The problem at this site, on a CBS domain-containing protein from Actinomycetes, is to satisfy exposed backbone hydrogen-bonding groups while covering a hydrophobic surface ringed by both acidic and basic side chains. The binder is a 65-residue minibinder. All structures and outcomes here are model predictions, and experiments might show different effects on binding.

Target sequence: MVADPKTLPSHASVTAARDAFADEHVHLLLLVEGRELVGTLTRDDLAGEHPPQMSALDLATLEGRVIAPDVPLDEAGARMRDTGRRRLAVVDGEGRLLGLLCLKRHGRGFCTAEDLASRRSSQA

Starting binder: PPKNKKRRLTFSEPEYDEEKGAWVLELKLYITDLETGETTVEVYEMTDNGDKETGFPIFVFAFDD

Computed backbone of the complex, before any changes:
Amino acid sequence: MVADPKTLPSHASVTAARDAFADEHVHLLLLVEGRELVGTLTRDDLAGEHPPQMSALDLATLEGRVIAPDVPLDEAGARMRDTGRRRLAVVDGEGRLLGLLCLKRHGRGFCTAEDLASRRSSQA
Amino acid sequence: PPKNKKRRLTFSEPEYDEEKGAWVLELKLYITDLETGETTVEVYEMTDNGDKETGFPIFVFAFDD
């Protein structure tokens, strides 16, 4: 089960971000300006009391949540396990969001061509 | 992954393919056998029917380690 990627504009409020996380399939929220990824949020980032109109970007970070599109996949997987992160945003050298790496729960080999085709994001 | 294999994944630049009416990106999975040094490449073509001007794609790759 692969979560659909969820994006919001960079000026989205904390309320908008919390509304996005009402969908239990959303685990990493992506804040964008055009094609540029400017922040990410998890539910934990939104924990606690925050003004509802506060910019979600003020609570967001890219630290430890992005990876370049040339991926040493075994190392990335190990890092994701060690940090408890099951999602990494794939971002090019220009800061543009290209995709999402998703670590599956069960330790079996890489996805087949069939798996990749069935999980293409047409709902960007 | 098997102890004797090393995996590398690349995302290409997405490009809009006018004939398909879709965004296209190639994922390449490089698998190197650490005993022989040989590398095989699996190529996956990803498409997204988003708008050429406003619908930039976000491609998802799910994997087991």

Initially, the binder's first strand pairs with the target backbone at Pro69, Val71 and Leu73, while its fifth strand runs along target Leu98 to Lys104. Each trial mutates the running best, at first the starting design.

Trial 1, R7L/L9F/A62G, is strongly disfavored by the calculation. In the first strand, binder Leu7 cannot keep the arginine's salt bridge to target Asp74, and Phe9 loses the backbone bond to target Val71. Gly62 gains a backbone bond to target Cys111, but the binder shifts and its Phe11 unpairs from target Pro69. Disturbed strand pairing is a plausible cause.

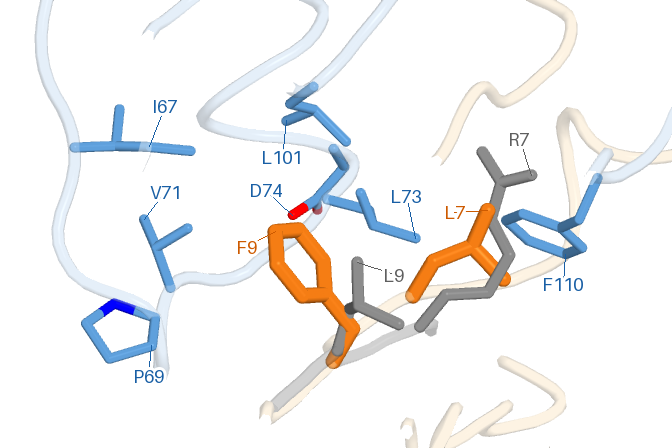
L9F and R7L near target Pro69, Val71, Leu73 and Asp74, with old side chains gray, new ones orange and target residues blue. The close-ups each come from a single predicted structure, whose polar contacts are dashed; a bond that most other predictions lack is treated as absent in the text.

Trial 2, T47V, is predicted to be neutral. Binder Thr47, in the fourth strand, only grazes target Arg120, and valine makes no lasting contact, so the hydroxyl appears dispensable.

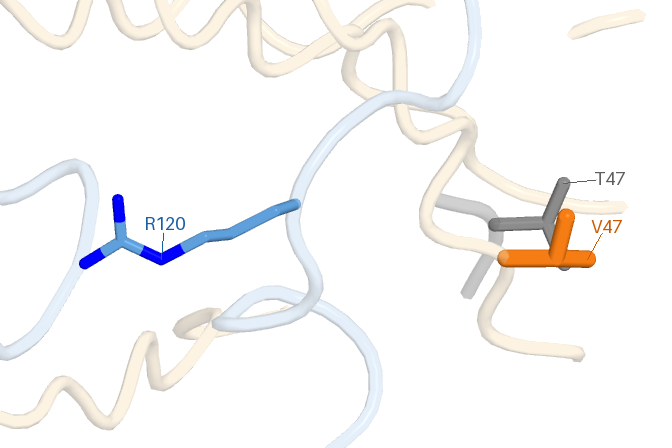
T47V beside target Arg120.

With K6Y/L9D/D64W in trial 3, the modelled interface deteriorates sharply, and no reliable binding mode emerges. Binder Leu9 had rested against target Leu73, where a carboxylate would be costly to bury. The changes at peripheral Lys6 and at Asp64, which lay against target Lys104, may also contribute.

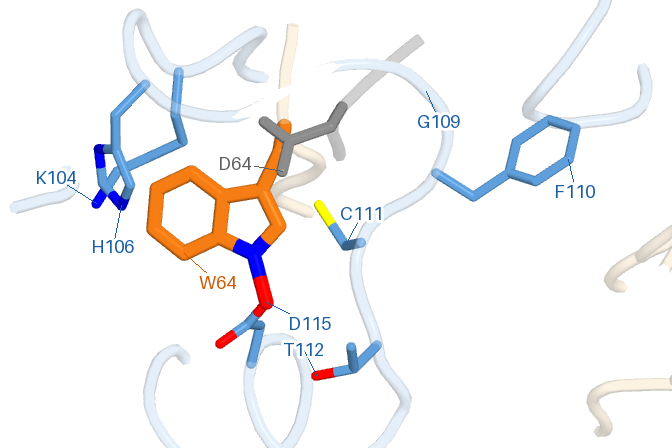
D64W with target Lys104, Phe110 and Cys111.

Trial 4, T10R, leaves the score essentially unchanged. Binder Thr10 lies against target Asp70, but arginine forms no salt bridge there and merely brushes target Pro69 as the binder shifts. A nearby opposite charge does not guarantee an ion pair.

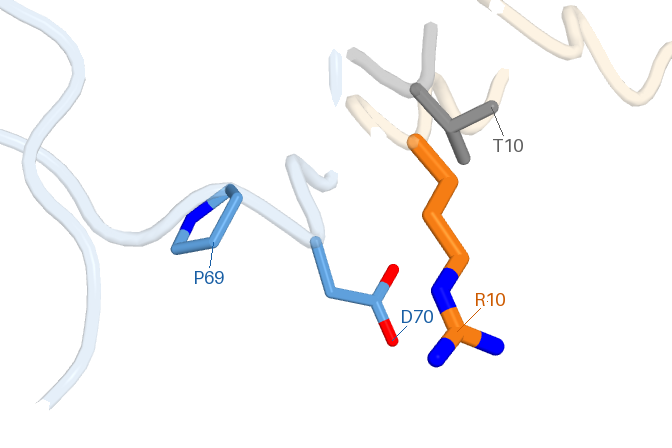
T10R near target Pro69 and Asp70.

In trial 5, the predicted effect of F11Y/Y44M/F61V is strongly negative. Binder Tyr11 loses the backbone bond to target Pro69, and Met44 leaves the target helix at Ala113 and Leu116. Val61 retains the fifth strand's pairing but no longer reaches target Leu116. Binder Leu9 also unpairs, and new salt bridges elsewhere apparently cannot compensate.

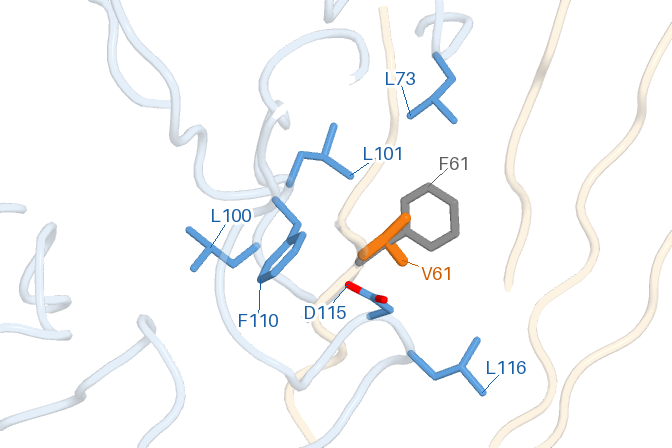
F61V among target Leu100, Leu101 and Leu116.

Trial 6, P1S/L9H/D65T, is far inferior by the score. The more polar binder His9 gives up the pairing with target Val71 and the contact with Leu73, bonding instead to the Pro69 backbone, while binder Arg7 and Arg8 lose anchoring bonds. Thr65 reduces a salt bridge with target Arg81 to a hydrogen bond; Pro1 had little contact to lose. Again, the first strand is the likely weak point.

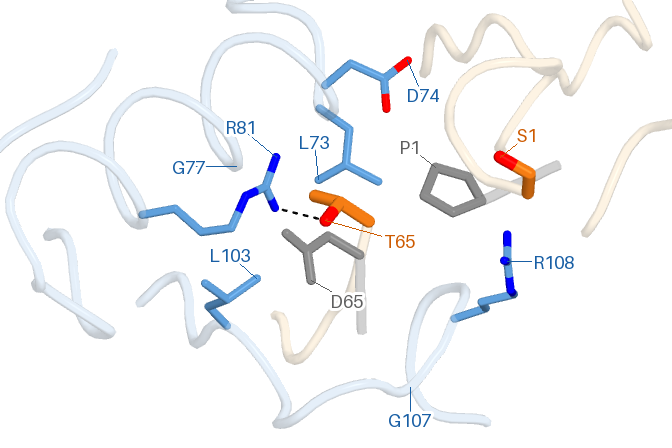
D65T and P1S with target Asp74, Arg81 and Leu103.

Trial 7, R7Y/Y44F/T47N, is predicted to be deleterious. Binder Tyr7 preserves the backbone bonds and reaches target Phe110, but forfeits the Asp74 salt bridge. Phe44 keeps target Ala113 while releasing Leu116, and Asn47 makes only glancing contact. Aromatic packing may be a poor substitute for charge at position 7.

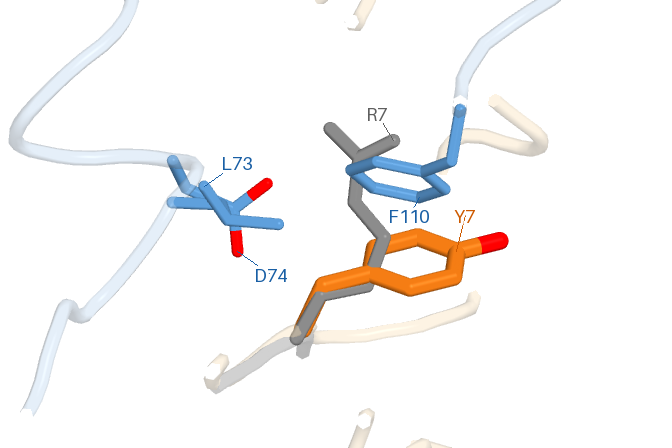
R7Y with target Leu73, Asp74 and Phe110.

The calculation disfavors trial 8, M46D/I58R/F63I. Binder Asp46 abandons target Leu116 and Arg120, and Arg58 retains target Pro5 but not Leu97 or Gly99. Ile63 stays paired yet no longer covers target Gly77 or the side of Cys102. Each mutation gives up nonpolar contact, so the penalty could be shared.

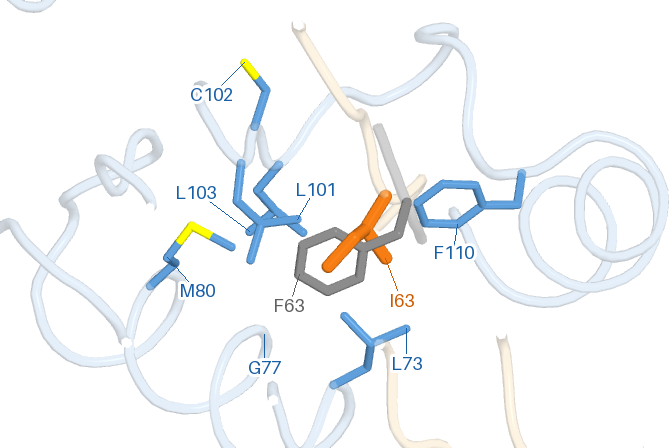
F63I among target Leu73, Gly77, Met80 and Leu103.

With F56N in trial 9, the modelled interface improves. The binder's loop phenylalanine lay against target Arg35, whereas asparagine hydrogen-bonds to the backbone of target Gly34. A small amide probably suits this polar loop better than a large ring. F56N is carried forward into the running best.

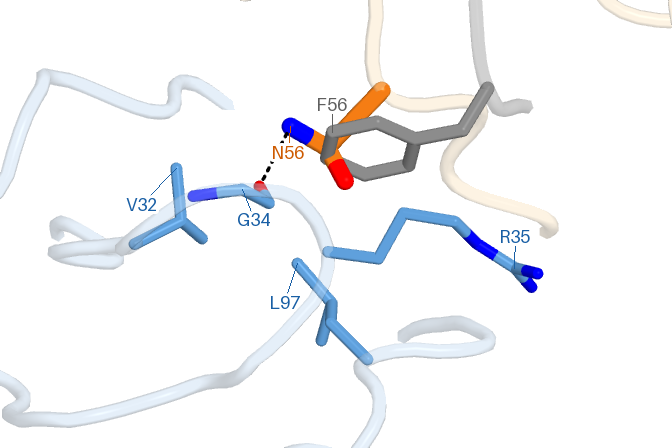
F56N beside target Gly34 and Arg35.

Trial 10, T10R/I58V/A62H, has no appreciable predicted effect. Binder Val58 covers the same target Pro5, Leu97 and Gly99 as isoleucine, suggesting that a smaller branched residue suffices. Arg10 again makes only fleeting contact, and His62 adds contact with target Cys102. None is retained.

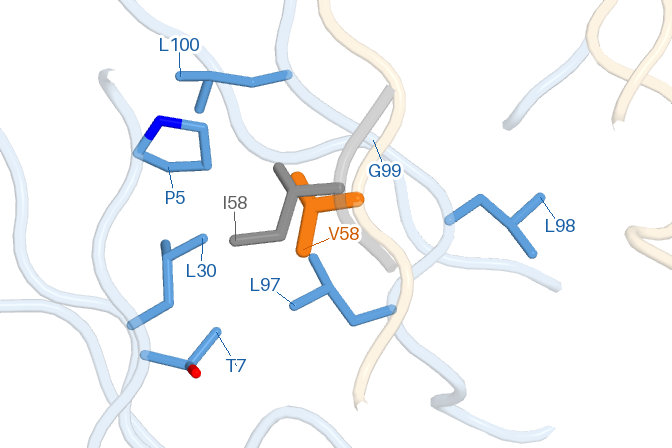
I58V against target Pro5, Leu97 and Gly99.

For trial 11, R7Q/T47Y/F63Y, the predicted effect is negative. Binder Gln7 loses its interactions with target Asp74, and Tyr47 stays clear of the target. Tyr63 hydrogen-bonds to the backbone of target Leu73 and Gly77, and the binder shifts. Either the missing charge or a hydroxyl in this hydrophobic pocket could be responsible.

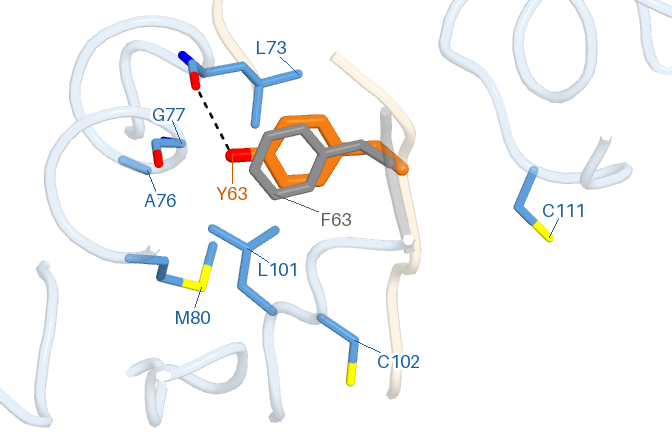
F63Y among target Leu73, Gly77, Met80 and Leu101.

Trial 12, K5R/V43I/Y44F, scores level with the running best. Binder Arg5 gains a salt bridge to target Asp74, while positions 43 and 44 make no stable contact before or after. The extra ion pair may add little because binder Arg7 already engages that carboxylate.

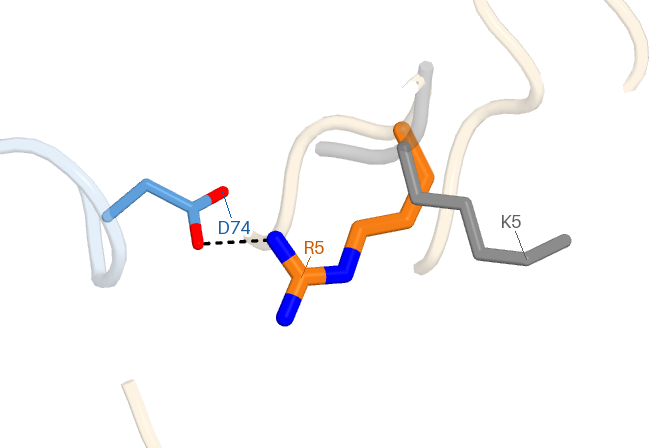
K5R beside target Asp74.

Trial 13, R8L/E38R/T54R, is predicted to be highly deleterious, and the model cannot place the binder with confidence. Leu8 removes the first strand's salt bridge to target Asp70. Binder Glu38 and Thr54 had no lasting target contacts, but their replacement could alter the fold or overall electrostatics, so the bridge alone cannot be blamed.

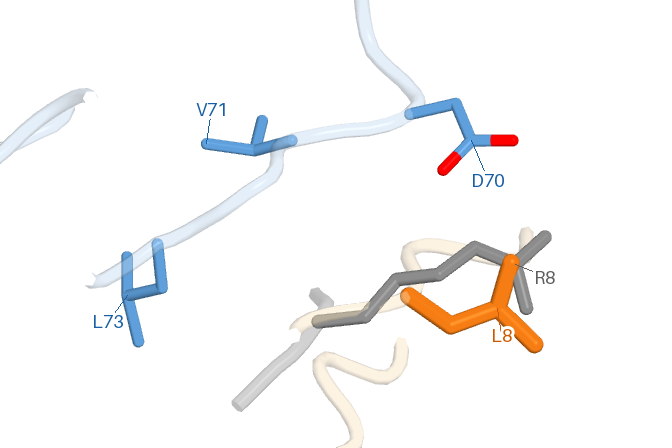
R8L, laid onto the earlier design's pose, near target Asp70, Val71 and Leu73.

D65N alone, in trial 14, is predicted to be neutral. The binder's terminal aspartate pairs with target Arg81 but also sits near the like charge of target Asp74. Asparagine removes both interactions, leaving a backbone hydrogen bond to Arg81. The lost attraction and relieved repulsion may roughly cancel.

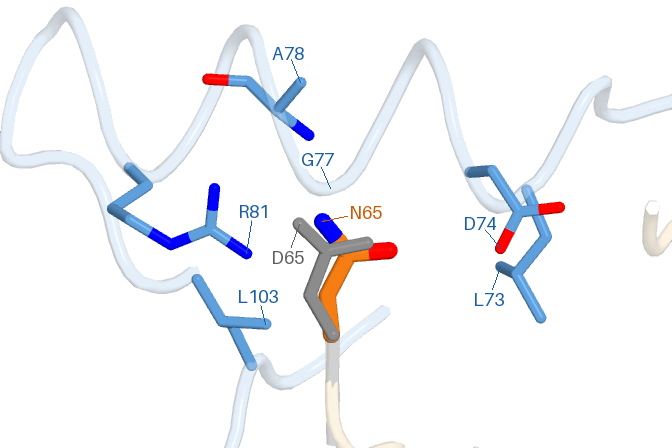
D65N with target Asp74, Gly77 and Arg81.

Trial 15, E26T/L27V/D65N, is neither favored nor disfavored. Binder positions 26 and 27, in the third strand, do not engage the target in either design. Despite a shift of the binder, Asn65 stays against target Gly77, Arg81 and Leu103 and hydrogen-bonds to Arg81, so an amide again seems adequate.

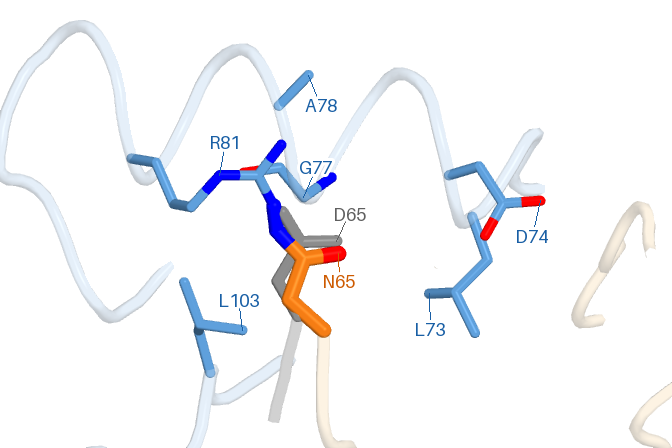
D65N near target Gly77, Arg81 and Leu103.

In trial 16, A62H makes no real difference to the score. The binder's histidine keeps alanine's contact with target Lys104 and adds Cys102. There appears to be room for a ring here, but no reward for it.

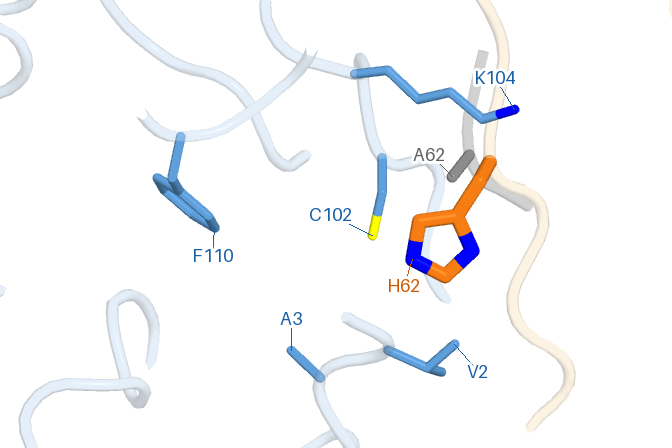
A62H beside target Cys102 and Lys104.

Trial 17, F11I/Y44E/D65N, is predicted to be beneficial. Binder Ile11 keeps the backbone bond to target Pro69 while releasing Val90. Glu44 lies against target Ala113, Glu114 and Ala117, where tyrosine had ceased to make contact, and Asn65 stays by Arg81. The binder resettles, bringing its Arg7 onto target Phe110 and its Leu9 onto Leu116. Since D65N alone is neutral, the gain probably involves position 11 or 44, perhaps through this repositioning. All three mutations join F56N in the running best.

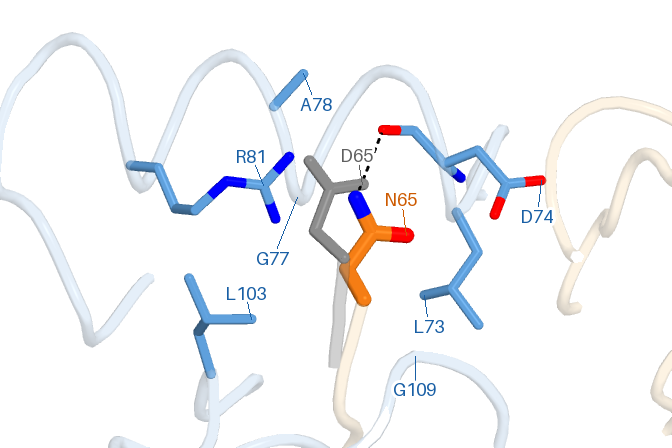
D65N with target Asp74, Gly77 and Arg81.

With L27K/E44H/N56V in trial 18, the modelled interface deteriorates greatly. Binder Leu27 had come to rest on target Leu116 and Ala117; lysine loses this contact, and His44 leaves the same helix. Val56 has no side-chain donor for the target Gly34 backbone. The binder moves and its first strand loses the contacts with target Phe110 and Leu116, so several losses probably combine.

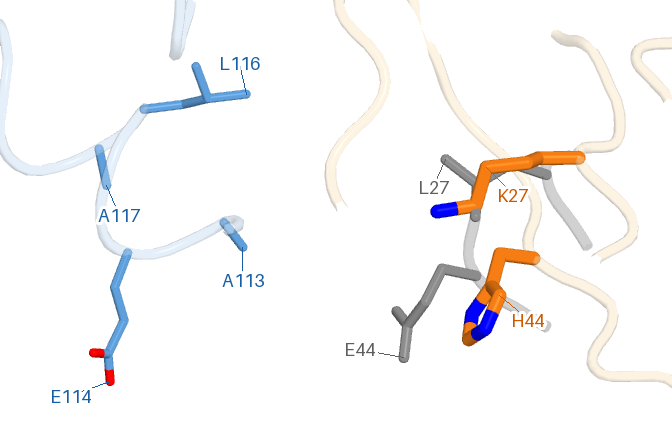
E44H and L27K with target Ala113, Glu114, Leu116 and Ala117.

Trial 19, I11L/E13D/V60S, is inferior by the score. Binder Leu11 remains paired with target Pro69 but no longer nestles against it. The shorter Asp13 loses the salt bridge to target Arg96 while staying near the like-charged Asp92, and Ser60 only skims target Pro5, which valine covered. Any of these could explain the decline.

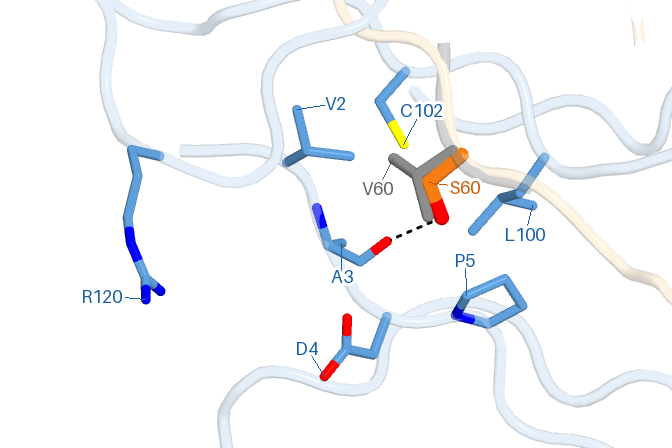
V60S near target Ala3, Pro5 and Leu100.

The best design overall is that of trial 17, carrying F11I/Y44E/F56N/D65N. It is far superior to the start by the score, and its interface is predicted with confidence.

Final binder: PPKNKKRRLTISEPEYDEEKGAWVLELKLYITDLETGETTVEVEEMTDNGDKETGNPIFVFAFDN

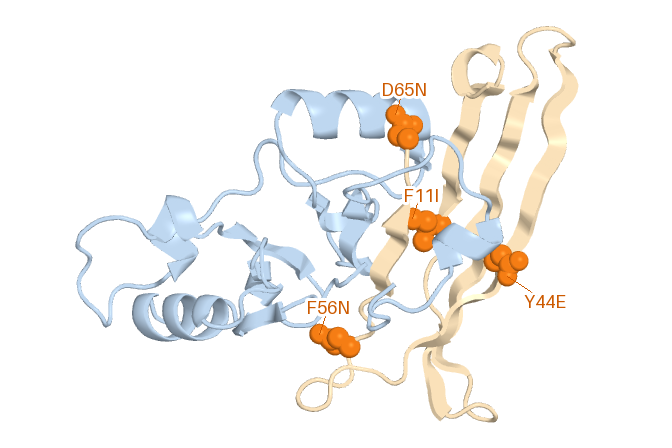
The final complex, with the target pale blue, the binder pale orange and side chains that differ from the start as orange spheres.

For this target, the predictions favor a binder that pairs along both backbone edges, through positions 7, 9 and 11 on one side and 59, 61 and 63 on the other. The first strand appears to want arginines at 7 and 8 for target Asp74 and Asp70, leucine at 9 against Leu73, and a hydrophobic residue such as isoleucine at 11. Binder Phe61 covers target Val90 and Leu101, Phe63 fills the pocket around Leu73, Gly77 and Met80, and small aliphatic residues at 58 and 60 cover Pro5. Binder Leu27 and Glu44 meet the helix around target Ala117, and Glu13 reaches Arg96. Asparagine at 56, bonding to the target Gly34 backbone, is the only improvement isolated by a single mutation, whereas positions 10, 47, 62 and 65 tolerate the substitutions tested alone.

The calculation disfavors designs that remove the first strand's charges, put bulky or polar residues at 9, replace the phenylalanines at 61 or 63, or turn hydrophobic contacts polar. These warnings rest on combined mutations, so the cost of each remains an inference.